# Nanobody replacements against a Gemmataceae CoA-binding domain-containing protein

The target was a CoA-binding domain-containing protein from Gemmataceae: MAQPTIAIIGASADRAKFSNKAIRAYLKAGYTVYPVHPTATTIEGLTVYPNVAALPVSQLDRASLYLPPAIGVTVLPDLAKLQIGELYLNPGADGPEVIAKAQELGLNALQACSLIAAGFHDDPDA

The starting nanobody, numbered sequentially along its chain: QVQLQESGGGLVQAGGSLRLSCAASGSDIRYLLVGWYRQAPGKQREFVAISDDEGAEYAGSVKGRFTISRDNAKNTVYLQMNSLEPEDTAVYYCNVYGKTGQYWGQGTQVTVSA

Predicted complex (target, then binder):
């Protein structure tokens, strides 16, 4: 059985950052995790990819964006070249320009937290 | 279901401070991801800060001036806003993230005069 896959765009080696917590949460949830960061080479023992175009896959179950909107909007065209189940626009990445561009490109973008989607925090509606 | 009530907004001179409160009911904030967003006139809503029980992250424009904190006994999240600038003028909303969406308060107006 193939494991589900997630890319963490804007990954960080700083374990206090939400993007690092997301890497650890998805590893624990049984995902194959692809961290993306322009200069880091290893995060949490995983190979880091310098950009979305360098990812070794043509499809992802999830992609999770942890970049400021001005930078995040520039990454979306490369994400649109992949088949992506859900694109999470986390708090701080969910600027209106990112939302509009994702819609234009036909990406299935959610203004939601990928940590909650992994079960790390309570869902207040449950 | 969770309900949120913001308070603490008002009129303040540039350089001043305000503390906003977000009182939650229906859920325990210790287990929730709670954030602050703001919307200036004629602009779209923008991110200010987010916290869980362990830490917080801030928008670059407010980092170093704004601090998010919690009082679990009162089920309340605070946003301490220091060194306020006219550009901080907005309606401030607290929110809670759910699995597929967000819950929002009604907002509180902050006006910073020159």
């Amino acid at each position: 059985m193939a494991q589900p896959t997630i890319a963490i765009i804007g990954a960080s080696a700083d374990r206090a950052k939400f993007s690092n917590k997301a890497i650890r949460a998805y590893l624990k949830a049984g995902y194959t995790v692809y961290p993306v960061h322009p200069t880091a080479t290893t995060i949490e023992g995983l190979t880091v990819y310098p950009n979305v175009a360098a990812l070794p896959v043509s499809q992802l179950d999830r992609a999770s964006l942890y970049l400021p909107p001005a930078i995040g909007v520039t990454v979306l065209p490369d994400l649109a070249k992949l088949q992506i189940g859900e694109l999470y626009l986390n708090p701080g990445a969910d600027g209106p320009e990112v939302i509009a561009k994702a819609q234009e490109l036909g990406l299935n973008a959610l203004q939601a937290c990928s940590l909650i989607a992994a079960g790390f925090h309570d869902d207040p509606d449950a | 279901q969770v309900q949120l009530q913001e308070s603490g907004g008002g009129l303040v001179q540039a350089g001043g401070s305000l503390r906003l409160s977000c009182a939650a009911s229906g859920s325990d904030i210790r287990y929730l991801l709670v954030g602050w967003y703001r919307q200036a006139p004629g602009k779209q809503r923008e991110f200010v800060a987010i916290s869980d029980d362990e830490g917080a992250e801030y928008a670059g424009s407010v980092k170093g001036r704004f601090t998010i904190s919690r009082d679990n006994a009162k089920n309340t999240v605070y946003l301490q806003m220091n060194s306020l600038e006219p550009e901080d003028t907005a309606v401030y909303y607290c929110n809670v993230y759910g699995k597929t969406g967000q819950y929002w308060g009604q907002g509180t107006q902050v006006t910073v005069s020159a």

All structures and outcomes here came from computation, and none was measured in an experiment.

## Trial 1: Lys97

With lysine in place of the binder's Tyr97, predicted affinity fell far below that of the starting design, which remained the incumbent. The CDR3 tyrosine had rested against the target's Pro91, and the variant could not be placed reliably. Aromatic rings stack well on proline, and a flexible, charged chain was probably a poor substitute.

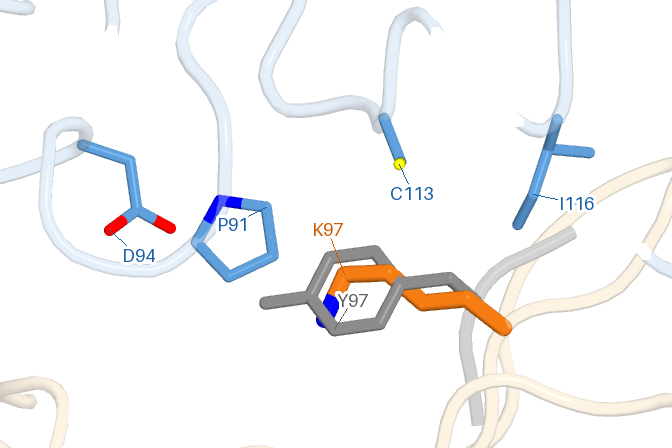
Lysine (orange) in place of Tyr97 (gray), laid onto the earlier pose, with target residues Pro91, Asp94, Cys113 and Ile116 in blue. Only one of the repeated predictions is pictured each time, with dashes for its possible hydrogen bonds; the text counts only contacts that most of the models share.

## Trial 2: Ser50, Glu98 and His103

A variant with serine in place of Ile50, glutamate in place of Gly98 and histidine in place of Tyr103 was predicted to bind far less tightly than the incumbent. No dependable pose emerged. Serine may have been too small to replace isoleucine against the target's Phe18 and Pro91, while glutamate would have brought negative charge near the target's Asp123. Neither could be blamed individually.

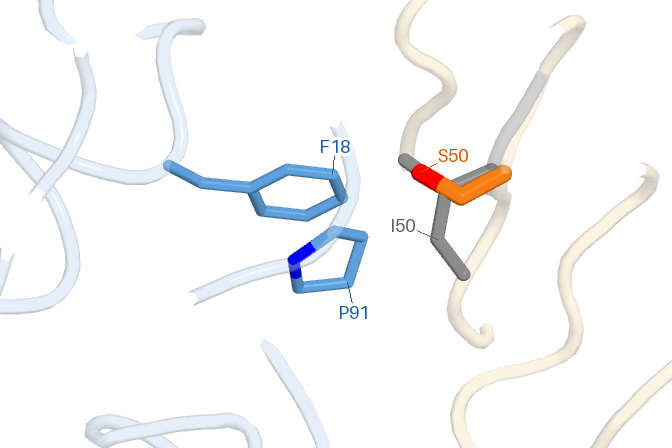
Serine in place of Ile50, with the target's Phe18 and Pro91.

## Trial 3: Trp103

For tryptophan in place of Tyr103, expected binding was on par with the incumbent's, so tyrosine stayed. Both rings lay against the target's Pro124 and Asp125, but only tyrosine hydrogen-bonded to Asp125. Either that bond mattered little or the larger ring made up for it.

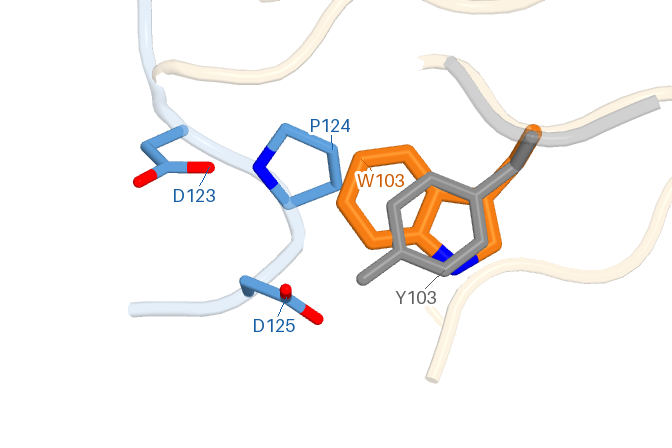
Tryptophan in place of Tyr103, with the target's Asp123, Pro124 and Asp125.

## Trial 4: Ser55, Glu97 and Arg99

After serine went in place of Gly55, glutamate in place of Tyr97 and arginine in place of Lys99, predicted affinity was far lower, and the set was dropped. There was no trustworthy pose to inspect. Losing the ring against the target's Pro91 was a plausible cause, as in trial 1.

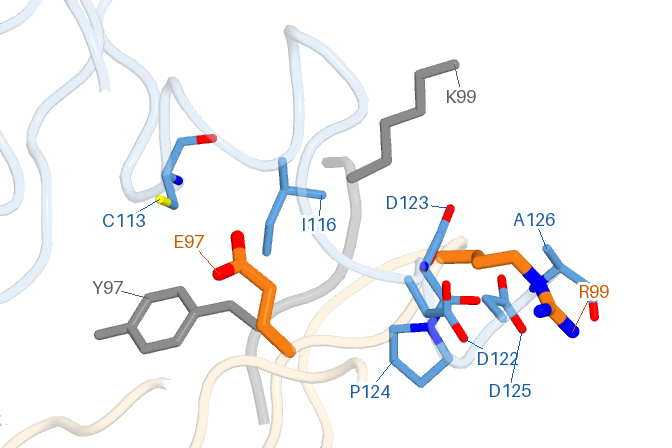
Glutamate in place of Tyr97 and arginine in place of Lys99, laid onto the earlier pose, with target residues including Ile116 and Asp123.

## Trial 5: Thr98

The variant with threonine in place of Gly98 was predicted to bind more tightly and became the incumbent. Glycine had only grazed the target, whereas threonine packed against its Pro124 and Asp125. The binder's neighboring Lys99 also gained contact with the target's Ala117. A small, branched side chain apparently filled space that glycine had left empty.

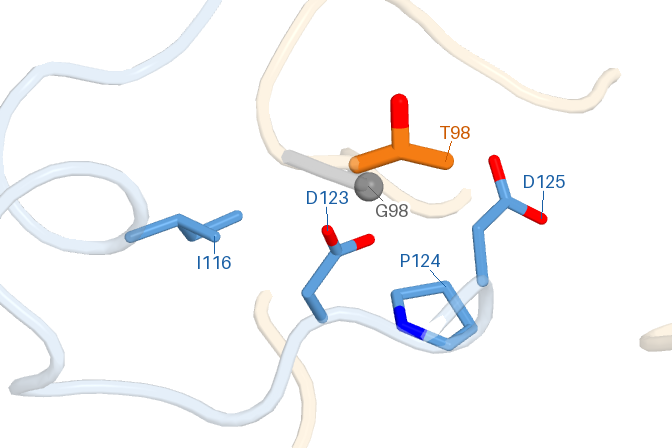
Threonine in place of Gly98, with the target's Ile116, Asp123, Pro124 and Asp125.

## Trial 6: Leu97 and Ser100

For leucine in place of Tyr97 and serine in place of Thr100, expected binding was weaker, so neither was kept. Leucine still reached the target's Pro91, but serine lost threonine's faint touch on the target's Gln111 and Ala112, and the binder's Lys99 left Ala117. A greasy side chain at 97 seemed able to preserve the pose, though perhaps with a poorer fit.

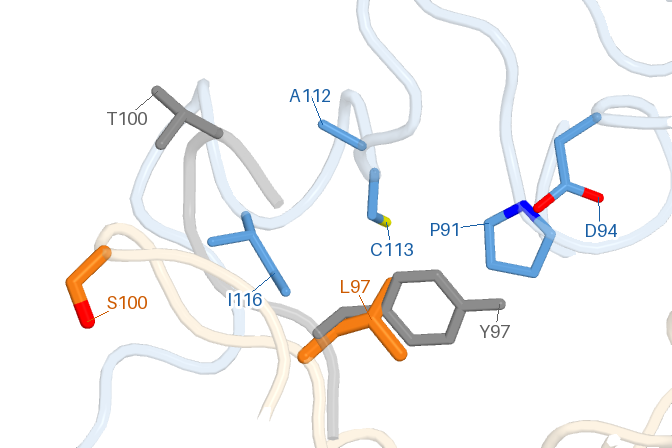
Leucine in place of Tyr97 and serine in place of Thr100, with target residues including Pro91 and Ala112.

## Trial 7: Ser55 and Arg99

With serine in place of Gly55 and arginine in place of Lys99, predicted affinity rose, and both entered the incumbent. In CDR2, glycine had merely brushed the target's Phe18, while serine hydrogen-bonded to the target's Lys21 and Ala16 backbone. Arginine kept lysine's contacts with the target's Ala117 and Asp123, including a backbone hydrogen bond.

The new bonds made serine the likelier contributor, although it was never tested alone. The result also pointed to Glu97 as the trouble in trial 4.

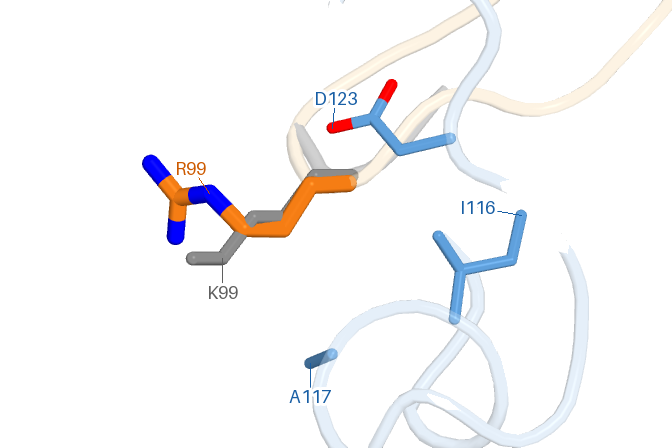
Arginine in place of Lys99, with the target's Ile116, Ala117 and Asp123.

## Trial 8: Asp55

The variant with aspartate in place of Ser55 was predicted to bind about as tightly as the incumbent, which kept its serine. Aspartate formed a salt bridge with the target's Lys21 and packed against Ala16, but gave up the hydrogen bond to that alanine's backbone. The exchange appeared to be roughly even.

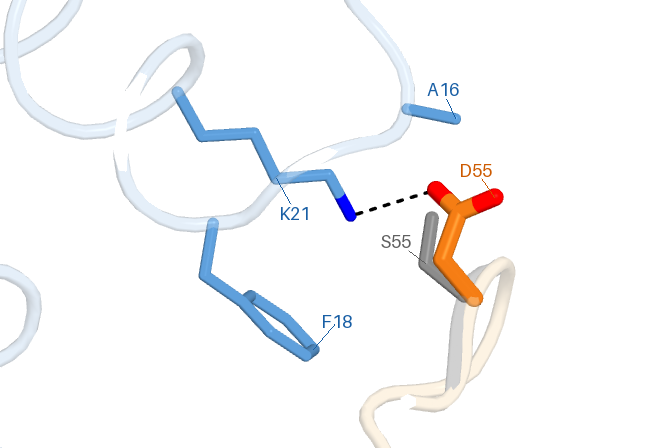
Aspartate in place of Ser55, with the target's Ala16, Phe18 and Lys21.

## Trial 9: Phe56

For phenylalanine in place of Ala56, expected binding matched the incumbent's, and alanine stayed. Both residues only skimmed the target's Phe18, although the binder's Ser55 now packed against it. The added ring found no real partner, which probably explained why it brought no gain.

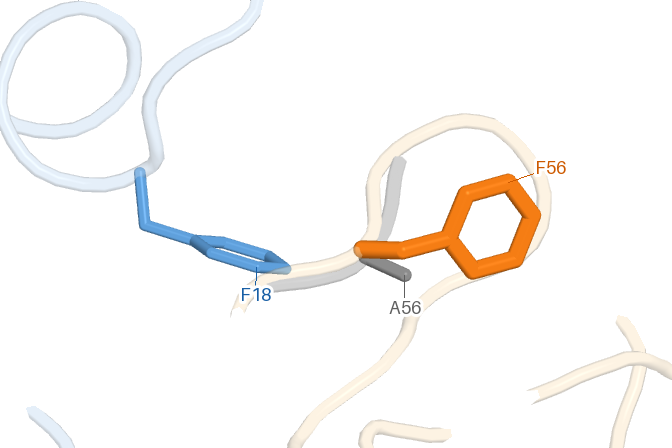
Phenylalanine in place of Ala56, with the target's Phe18.

## Trial 10: Thr52 and Gln99

After threonine went in place of Asp52 and glutamine in place of Arg99, predicted affinity was far lower, and both were discarded. The CDR2 aspartate had packed on the target's Phe18, formed a salt bridge with Lys21 and hydrogen-bonded to His121. Neutral threonine kept Phe18 but traded the other two for the target's Asp122.

Glutamine touched the target's Ile116 instead of Ala117 and Asp123, and the binder's Tyr31 lost its backbone bond to Asp122. The damage thus seemed to spread beyond the replaced residues.

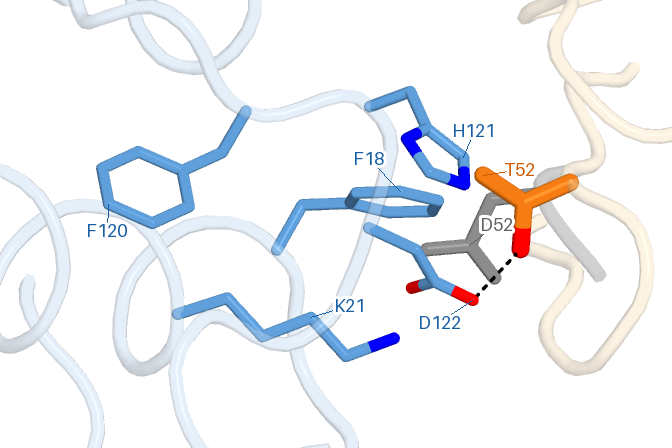
Threonine in place of Asp52, with target residues including Phe18, Lys21, His121 and Asp122.

## Trial 11: Asn27, Tyr51 and Asn97

A variant with asparagine in place of Ser27, tyrosine in place of Ser51 and asparagine in place of Tyr97 was predicted to bind far less tightly and was set aside. Its pose was uncertain. Both serines had been marginal to the interface, so suspicion again fell on losing the ring against the target's Pro91, though the bulky Tyr51 could also have interfered.

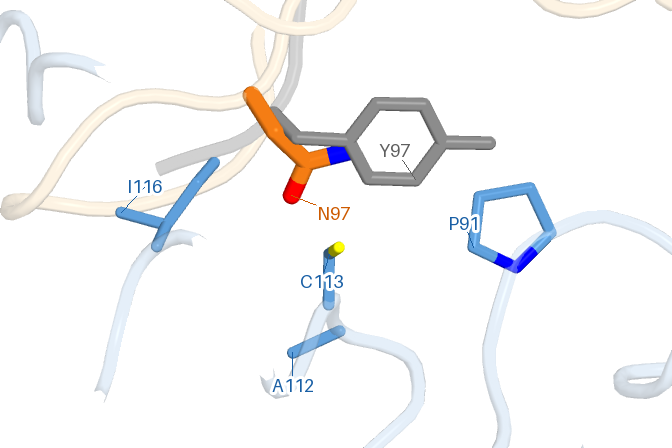
Asparagine in place of Tyr97, laid onto the earlier pose, with the target's Pro91, Ala112, Cys113 and Ile116.

## Trial 12: Phe32 and Glu52

For phenylalanine in place of Leu32 and glutamate in place of Asp52, expected binding was far weaker, leaving the incumbent unchanged. The CDR1 leucine had nestled against the target's Asp122 and Pro124, but phenylalanine made no lasting contact. Glutamate kept the salt bridge to the target's Lys21 yet lost His121, and the binder's Tyr31 came away from Asp122. Preserving charge and greasiness was apparently not enough when both side chains grew.

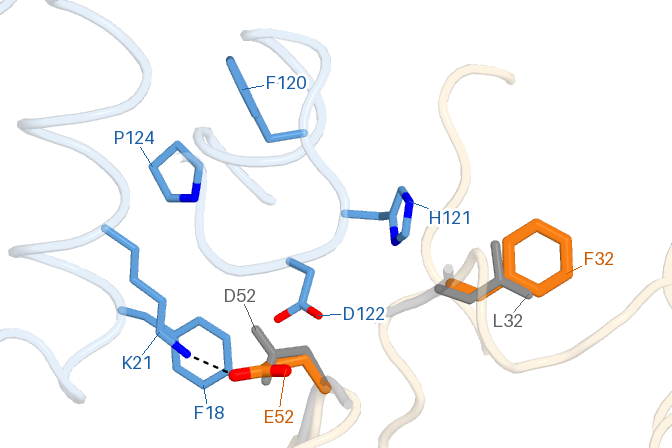
Glutamate in place of Asp52 and phenylalanine in place of Leu32, with target residues including Lys21, His121, Asp122 and Pro124.

## Trial 13: Met52, Met100 and Lys103

With methionine in place of both Asp52 and Thr100, and lysine in place of Tyr103, predicted affinity dropped steeply, and none was retained. Met52 spread onto the target's Leu115 and Phe120 but lost the salt bridge to Lys21 and hydrogen bond to His121. Neither Met100 nor Lys103 held a contact, and the binder's Arg99 let go of the target's Asp123. Extra greasy packing seemingly could not offset these losses.

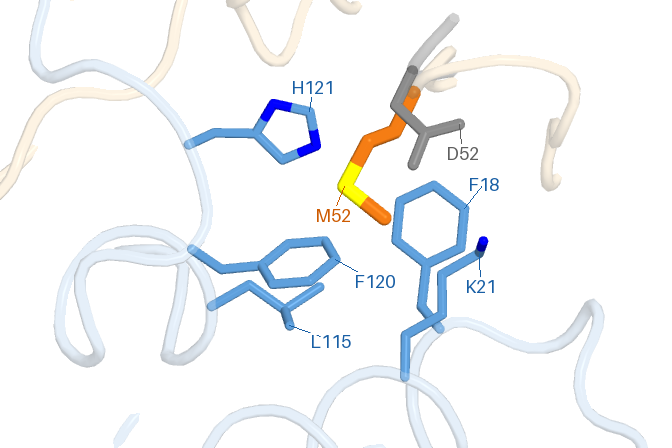
Methionine in place of Asp52, with the target's Phe18, Lys21, Leu115, Phe120 and His121.

## Trial 14: Pro28, Lys30 and Arg31

The variant with proline in place of Asp28, lysine in place of Arg30 and arginine in place of Tyr31 was predicted to bind more tightly and became the incumbent. Arginine kept tyrosine's packing and backbone hydrogen bond with the target's Asp122 and added a salt bridge to it. Lysine just brushed that residue, and proline made no stable contact. The salt bridge was the most visible explanation, but proline might also have helped by stiffening CDR1 or removing a negative charge.

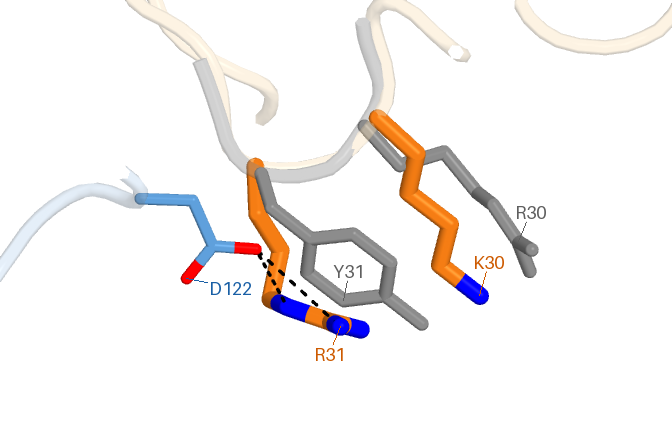
Arginine in place of Tyr31 and lysine in place of Arg30, with the target's Asp122.

## Trial 15: Lys33

For lysine in place of Leu33, expected binding was far weaker, so leucine stayed. It had sat among the target's Phe18, Cys113, Ile116 and His121, and the variant yielded no credible pose. Burying a charge in that largely nonpolar patch was probably too costly.

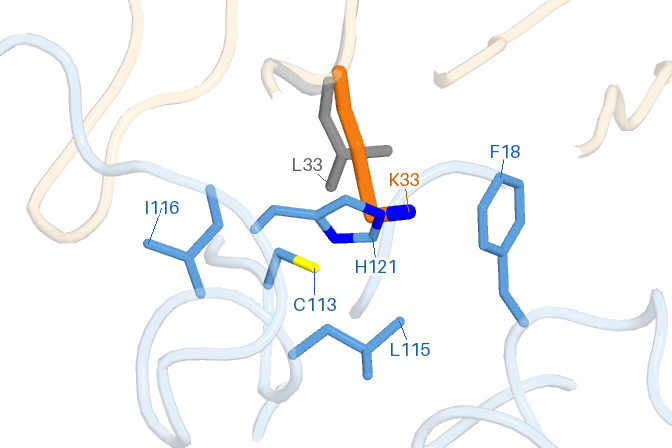
Lysine in place of Leu33, laid onto the earlier pose, with target residues including Phe18, Cys113, Ile116 and His121.

## Trial 16: Phe27, Phe51 and Gln52

After phenylalanine went in place of both Ser27 and Ser51, and glutamine in place of Asp52, predicted affinity was far lower, and the incumbent stood. Phe27 gained packing on the target's Asp122 and Pro124, while Phe51 found no steady partner. Glutamine touched only the target's Phe18, and the likeliest cost was losing aspartate's bonds to Lys21 and His121.

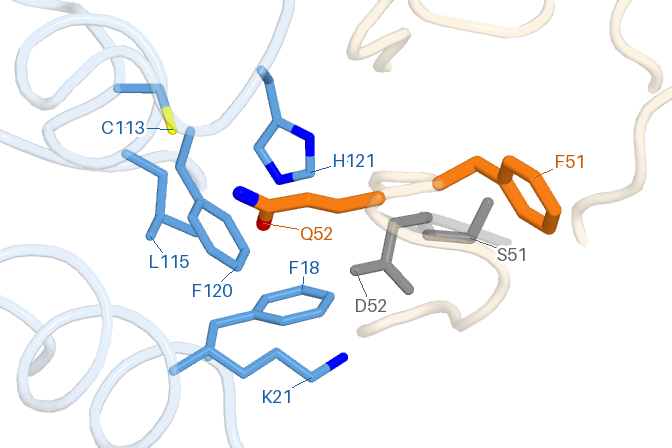
Glutamine in place of Asp52 and phenylalanine in place of Ser51, with target residues including Phe18, Lys21 and His121.

## The final design

The best design came from trial 14 and carried Pro28, Lys30, Arg31, Ser55, Thr98 and Arg99. It had a confidently modelled interface and far stronger predicted binding than the starting nanobody.

Its sequence was: QVQLQESGGGLVQAGGSLRLSCAASGSPIKRLLVGWYRQAPGKQREFVAISDDESAEYAGSVKGRFTISRDNAKNTVYLQMNSLEPEDTAVYYCNVYTRTGQYWGQGTQVTVSA

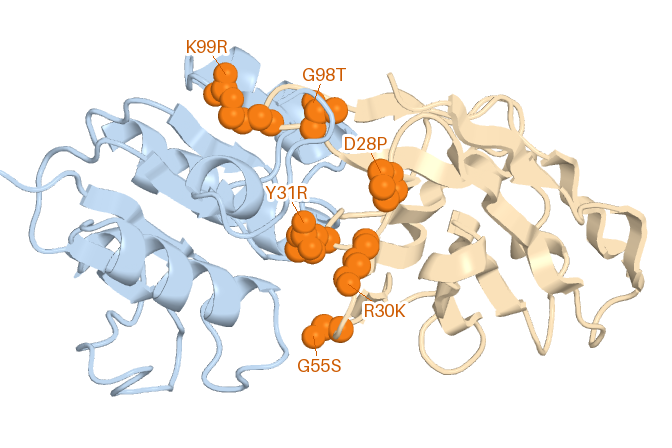
The final complex, with the target in pale blue, the binder in pale orange and side chains that differ from the start as orange spheres.

## What this target wants from a binder

The predictions favored leucine at binder position 33, against the target's Phe18 and Ile116, and tyrosine at 97, against its Pro91. Lysine alone at either position undid the pose. They also favored aspartate at 52, bonding to both Lys21 and His121 on the target. Every alternative there lost the His121 bond and fared far worse, though always alongside other replacements. The binder's Leu32 and Ile50 supplied further packing that looked worth keeping.

The predicted gains came around this core. Along the target's acidic stretch from Asp122 to Asp125, the favored binder had arginine at 31, threonine at 98, a basic residue at 99 and tyrosine or tryptophan at 103. Near the target's Lys21, serine or aspartate suited position 55. The predictions argued against charged or small polar side chains at the nonpolar contacts, and against giving up well-placed polar bonds for extra bulk.